Side-chain substitutions in a nanobody against a Sphingobacteriaceae thioredoxin domain-containing protein

A surface that mixes greasy side chains with exposed backbone and scattered charges poses a double problem: a binder must cover the hydrocarbon without stranding polar groups away from water. The site studied here, formed mostly by loops and short helices of a thioredoxin domain-containing protein from Sphingobacteriaceae, was of this kind. All structures and effects were computed, and none was measured by experiment.

Target sequence: MFSFISKANSYTQSLHAPVSLQSENPISDTPLKEGDLAPDFTFSANNWLGLIPNVTSVRDIKLRDLYQKPLVVVFYSVYWNGYGINFLKRIEKLQQSIEETANILIVTPEPPRKLLKAFNGYDFTFNFYHDPDQLLAEKFGVFSEEKPTWNLFSGIDTNIPLLSAYVISSAGQISFSHIEDFSGNLPESDLLTAVNEEGRLAS

Starting nanobody: QVQLVESGGALVQPGGSLRLSCAASGFTLNVFLIRWYRQAPGKEREWVAGMWVNSGYISYEDSVKGRFTISRDDARNTVYLQMNSLKPEDTAVYYCNVLYDGNYWGQGTQVTVSS

Residues were numbered sequentially along each chain, not by an antibody convention. At the outset, the binder's CDR1 lay against target L49, G50 and the helical stretch around L116, while CDR2 reached L51, L116 and T125, and CDR3 met N46, P112 and R113. Each round was compared with the parent, the best design up to that point. Substitutions always refer to the binder.

Round 1. S55→A and Y57→R altered CDR2, where the serine had rested on target D123 and the tyrosine on T125. For this variant, predicted binding improved, and it became the parent. A55 stayed against D123, and R57 added a hydrogen bond to T125, while binder N54 lost its bond to the target's F119 backbone. An arginine near acidic D123 may have been favorable, but the effects of the two substitutions were not separated.

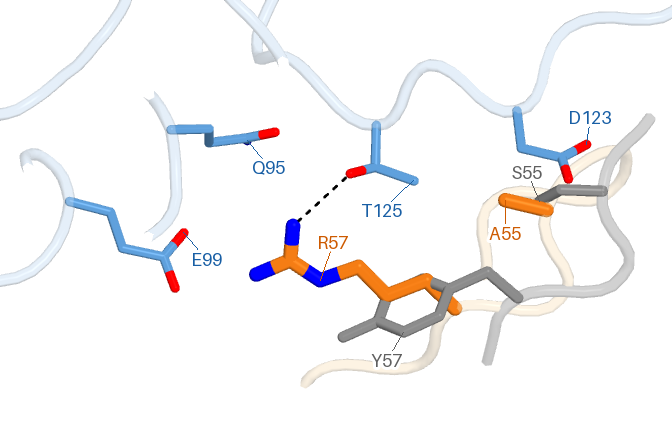
S55→A and Y57→R near target D123 and T125, with old side chains in gray, new ones in orange and target residues in blue. These views use one predicted model apiece and draw its polar contacts as dashes; the text counts only contacts that most of the models share.

Round 2. W52→F and N54→S shortened two CDR2 side chains. The tryptophan had covered target G50, L51, T125 and F126, and the asparagine had only grazed L116, F119, Y122 and D123. Predicted affinity was essentially flat, and the parent was kept. F52 retained L51 and T125, S54 remained peripheral, and binder L33 gained contact with target L49. A smaller ring apparently supplied enough of the packing.

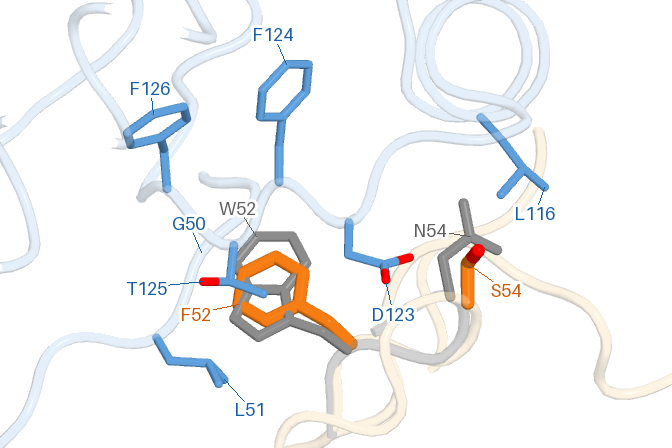
W52→F and N54→S beside target L51, L116, T125 and F126.

Round 3. R35→H, R57→K and D101→E were combined. R35 had hydrogen-bonded to the backbone of target W48 and G50 and leaned on L51, R57 had bonded to T125, and D101 had lain against R113. Upon these substitutions, the complex was predicted to form less readily, so they were dropped. H35 and K57 kept their packing without the hydrogen bonds, and binder F32 left target P112. E101 gained a salt bridge to R113, evidently without compensating. Histidine was probably too short to reach the loop's backbone as arginine had.

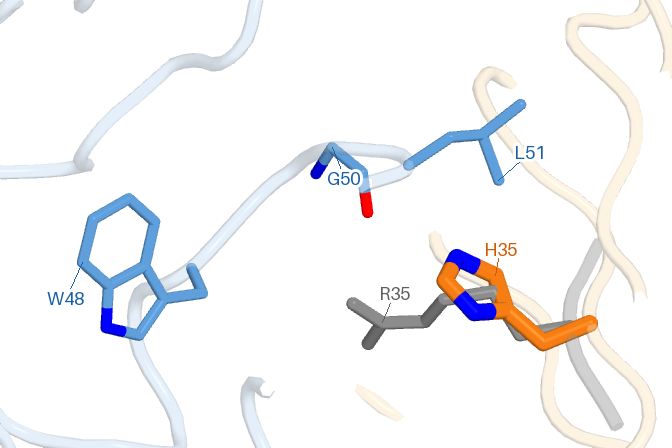
R35→H beside target W48, G50 and L51.

Round 4. F32→V, S59→R and Y100→F touched all three CDRs. F32 had sat among target L49, P112, L115, L116, F119 and F128, S59 had brushed L51, and Y100 had formed a backbone-to-backbone hydrogen bond with R113. Against the parent, the variant ranked far lower for predicted binding and was discarded. No reliable complex could be modelled. Removing the ring from that hydrophobic cluster was the likeliest cause, although it was not tested alone.

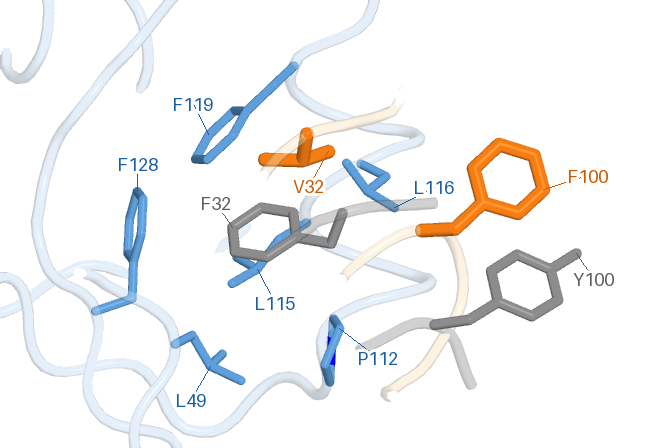
F32→V and Y100→F with target L49, P112, L115, L116, F119 and F128.

Round 5. R57→A removed the side chain bonded to target T125, and Y100→E replaced the residue whose backbone met R113. For this binder, the pair was about neutral in predicted binding, and the parent stood. A57 scarcely reached T125, E100 preserved the backbone bond, and binder D101 gained a salt bridge to R113. Unless losses and gains cancelled, neither original side chain was essential, which cautioned against crediting the first round to arginine.

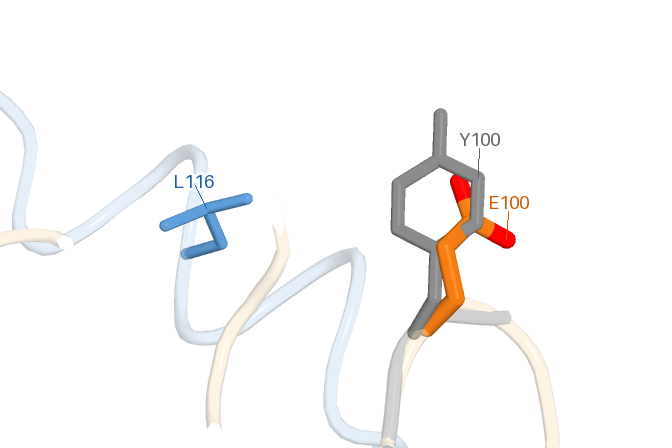
Y100→E near target L116.

Round 6. N54→L and S59→F replaced polar CDR2 residues lying loosely beside target L116 and F119, and beside L51, respectively. Modelled binding improved, and both were carried forward. L54 settled onto L116 and F119, and F59 onto L51 and T125, although framework E44 lost a salt bridge to target R59. Either or both probably helped by covering hydrophobic surface that the polar side chains had left exposed.

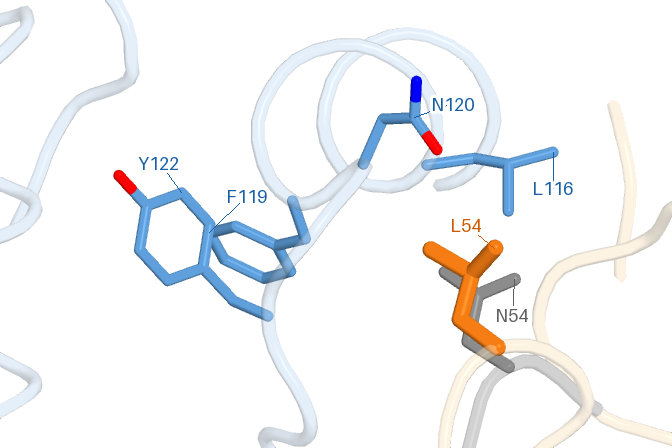
N54→L beside target L116, F119, N120 and Y122.

Round 7. R35→Y replaced the arginine that had bonded to the target's G50 backbone and contacted L51, while N103→G removed a side chain in marginal contact with N46. Predicted affinity fell sharply, and the parent was retained. The variant yielded no dependable binding geometry. As with histidine earlier, a rigid ring may have been unable to copy arginine's reach and hydrogen bonding, though glycine could also have loosened CDR3.

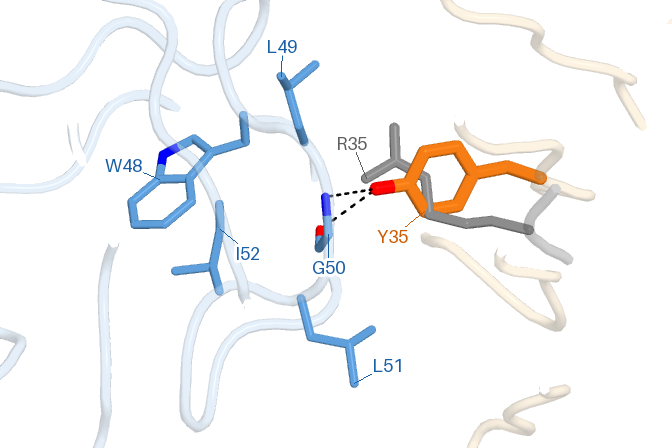
R35→Y beside the target loop from W48 to I52.

Round 8. L54→F, A55→K and N103→Y enlarged residues that had met target L116 and F119, D123, and the edge of N46, respectively. The complex was predicted to form much less readily, and none was kept. No trustworthy pose emerged. Crowding was plausible, but there were no contacts to show which substitution was responsible.

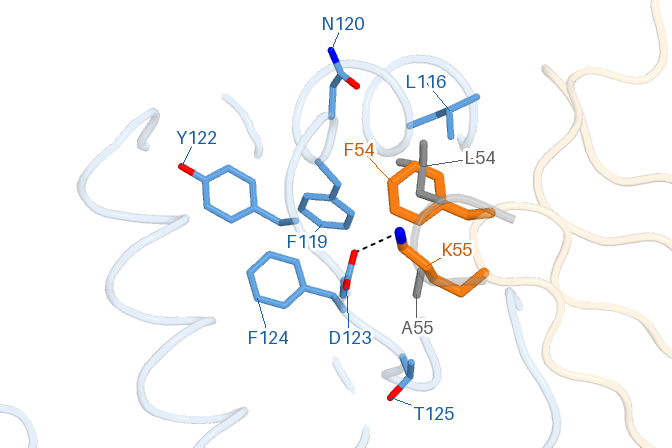
L54→F and A55→K near target L116, F119 and D123.

Round 9. N30→D, L99→V and N103→Q were introduced together. N30 had skimmed target L116, L99 had rested on L49, and N103 had hardly reached N46. The variant outranked the parent in predicted binding and replaced it. D30 remained peripheral, V99 contacted P112, and Q103 hydrogen-bonded to the backbone of target A45, N46 and W48. Framework E44 and W47 also picked up target S57 and P53, respectively. Glutamine's extra methylene probably brought the amide within reach of the backbone, though its share of the gain was not isolated.

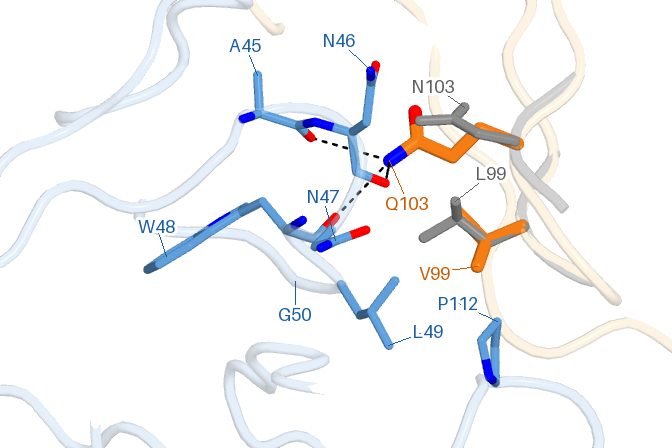
N103→Q and L99→V with target A45, N46, W48, L49 and P112.

Round 10. W52→Y alone exchanged the ring lying across target G50, L51, T125 and F126. This substitution helped predicted binding and was adopted. Y52 still covered L51, T125 and F126 and now also hydrogen-bonded to the backbone of the last two, while binder W47 lost target P53. Since phenylalanine had brought no gain when paired with N54→S, the hydroxyl was the likely advantage, satisfying backbone groups while the ring maintained the packing.

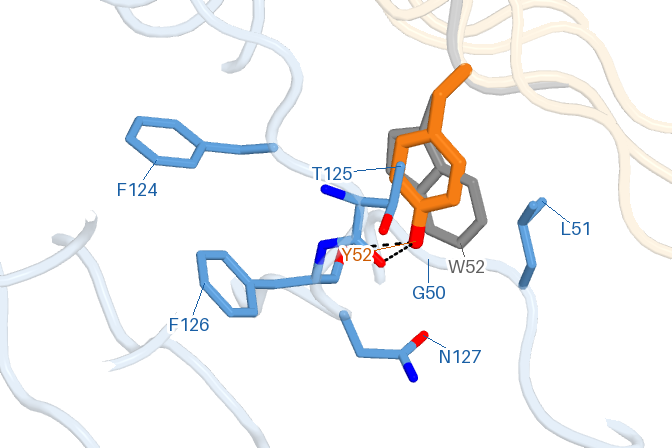
W52→Y beside target L51, T125 and F126.

Round 11. V31→D and G50→R placed charges at binder positions that had lightly touched target L116 and L51, respectively. Computed binding deteriorated greatly, and the parent was unchanged. The nanobody adopted a different pose, with salt bridges from D31 to target R113 and from R50 to D123. Arginine may not have fitted in the space beside L51, and the new ion pairs did not make up for the original arrangement.

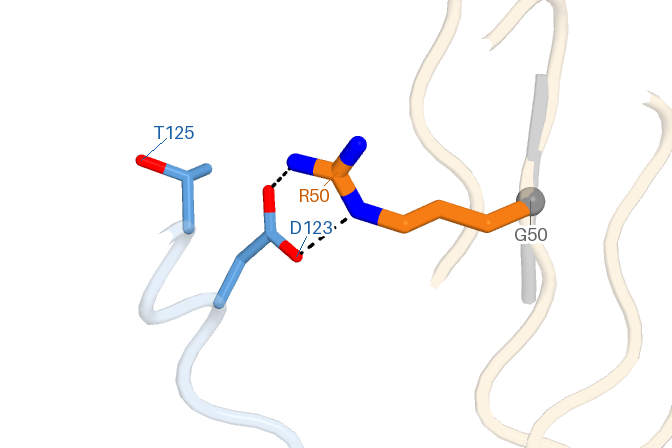
G50→R near target D123 and T125, with the old binder laid onto the new pose.

Round 12. Y52→N and L54→W replaced the tyrosine bonded to the backbone of target T125 and F126 and the leucine on L116 and F119. Predicted affinity dropped steeply, and the pair was rejected. N52 lost the bonds and most of the packing. W54 spread further, to F124 and F128, but binder F32, L33 and R35 lost contacts with target F119, G50 and W48, respectively. The bulky indole may have displaced CDR1, compounding the loss of the tyrosine.

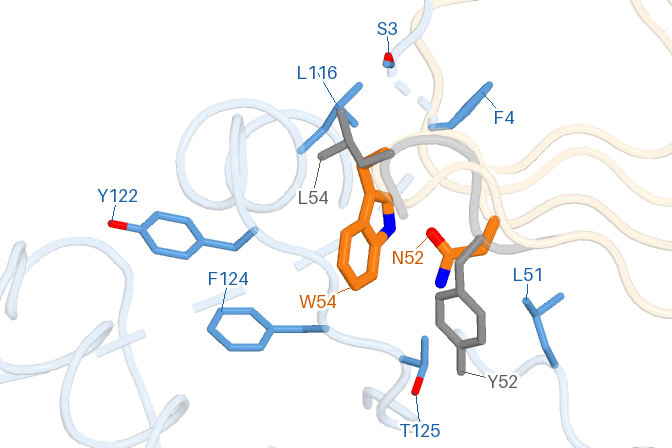
L54→W and Y52→N near target L51, L116, F124 and T125.

Round 13. V31→Y and L54→D changed a residue at the fringe of target L116 and one seated on L116 and F119. The modelled complex formed far less readily, so the parent stayed. The binder could not be placed with confidence. Burying a carboxylate against hydrocarbon would have been costly, although the larger residue at position 31 may also have interfered.

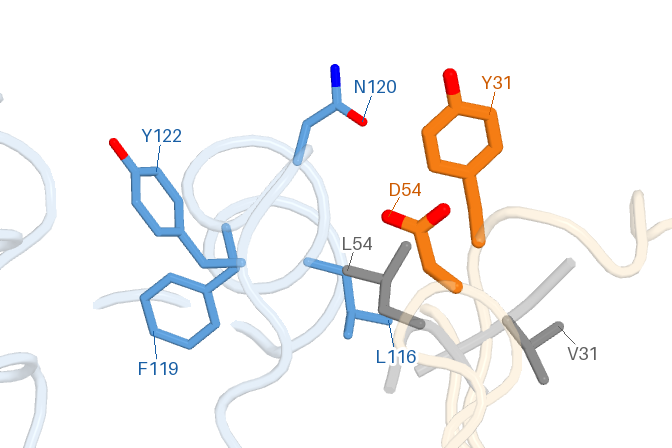
L54→D and V31→Y near target L116 and F119.

Round 14. V31→I, G50→S and L54→T altered binder residues that had grazed target L116, grazed L51, and covered L116 and F119, respectively. The variant ranked far below the parent for predicted binding and was set aside. I31 stayed marginal, S50 made no lasting contact, and T54 no longer reached F119. Binder L33 lost target L49, and R35 lost W48 and L51, while W47 gained target T56. Weaker packing at position 54 probably contributed, and even a small side chain at binder position 50 may have disturbed the adjacent target loop.

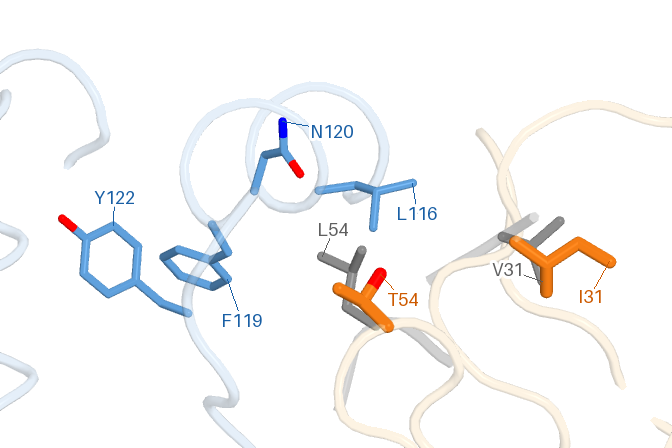
L54→T and V31→I near target L116, F119 and Y122.

Round 15. G50→I, Y52→T and L54→Y replaced the glycine next to target L51, the tyrosine on L51, T125 and F126, and the leucine on L116 and F119. The combination strongly hindered predicted binding and was not retained. I50 contacted L51, and Y54 kept the leucine's partners while bonding to the F124 backbone, but T52 had no consistent partner. Binder L33, R35 and Y100 lost target G50, L51 and L116, respectively. Local gains, including new framework contacts, apparently could not offset the missing ring and the shifted interface.

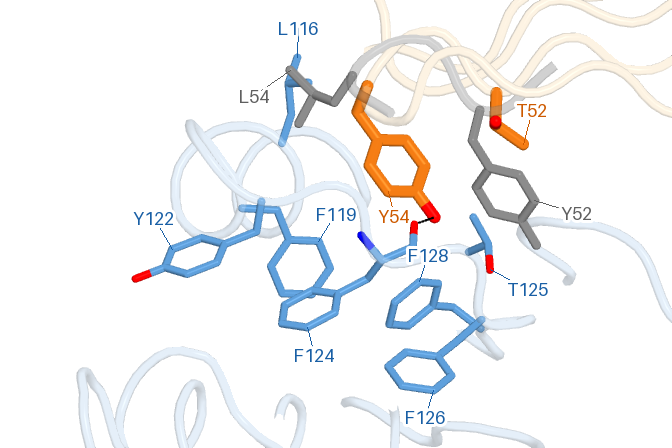
L54→Y and Y52→T with target L116, F119, F124, T125 and F126.

Round 16. L33→K and F59→N made two hydrophobic positions polar. The leucine had lain along target L49, G50 and L51, and the phenylalanine on L51 and T125. Predicted binding worsened greatly, and the parent was kept. No credible pose was obtained. Both substitutions presumably uncovered L51, and because serine had been tolerated at position 59, a buried lysine was the stronger suspect.

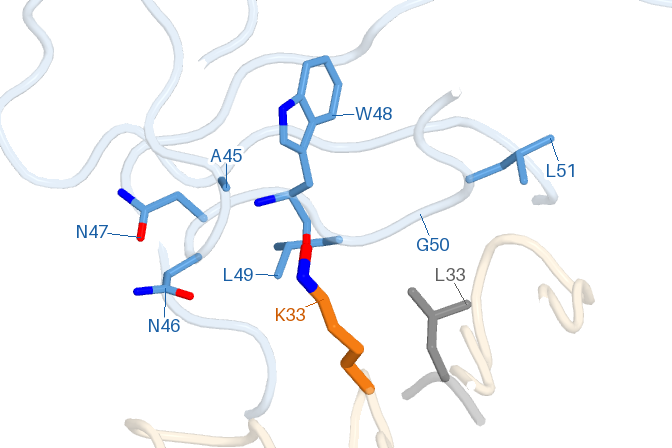
L33→K beside target L49, G50 and L51.

The best design was that of round 10, carrying N30→D, W52→Y, N54→L, S55→A, Y57→R, S59→F, L99→V and N103→Q. Its predicted binding was far better than that of the starting nanobody, and its interface was modelled with moderate confidence.

Final nanobody: QVQLVESGGALVQPGGSLRLSCAASGFTLDVFLIRWYRQAPGKEREWVAGMYVLAGRIFYEDSVKGRFTISRDDARNTVYLQMNSLKPEDTAVYYCNVVYDGQYWGQGTQVTVSS

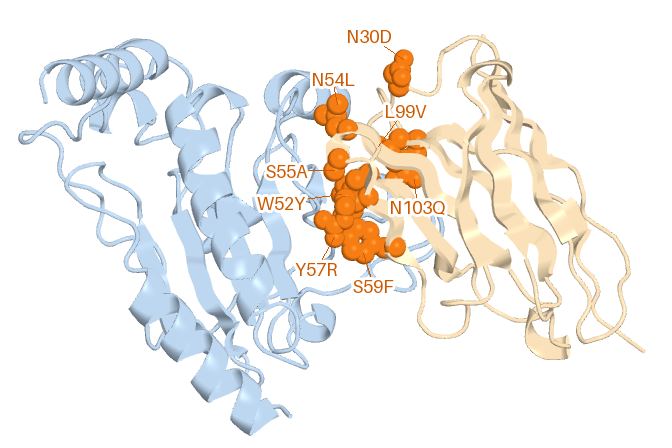
The final complex, with the target in pale blue, the binder in pale orange and side chains that differ from the start as orange spheres.

Overall, the predictions favored close-fitting hydrophobic cover of two target patches. The helical patch around L116 and F119 was best served by the aromatic F32 and the medium-sized aliphatic L54, and the patch around L51 by L33, Y52 and F59. They also favored side chains able to reach exposed target backbone: R35 for W48 and G50, Q103 for N46 and W48, and Y52 for T125 and F126. Only the tyrosine's benefit was established by a single substitution. Binder positions 57 and 100 appeared more permissive, the latter bonding through its own backbone.

The predictions disfavored designs that shrank F32, replaced R35, removed the ring at position 52, added a side chain to binder G50, or put charge at position 33 or 54 or an aromatic ring at 54, although each of these was tested only in combination. New salt bridges did not rescue predicted binding when the packing and backbone bonds were disturbed.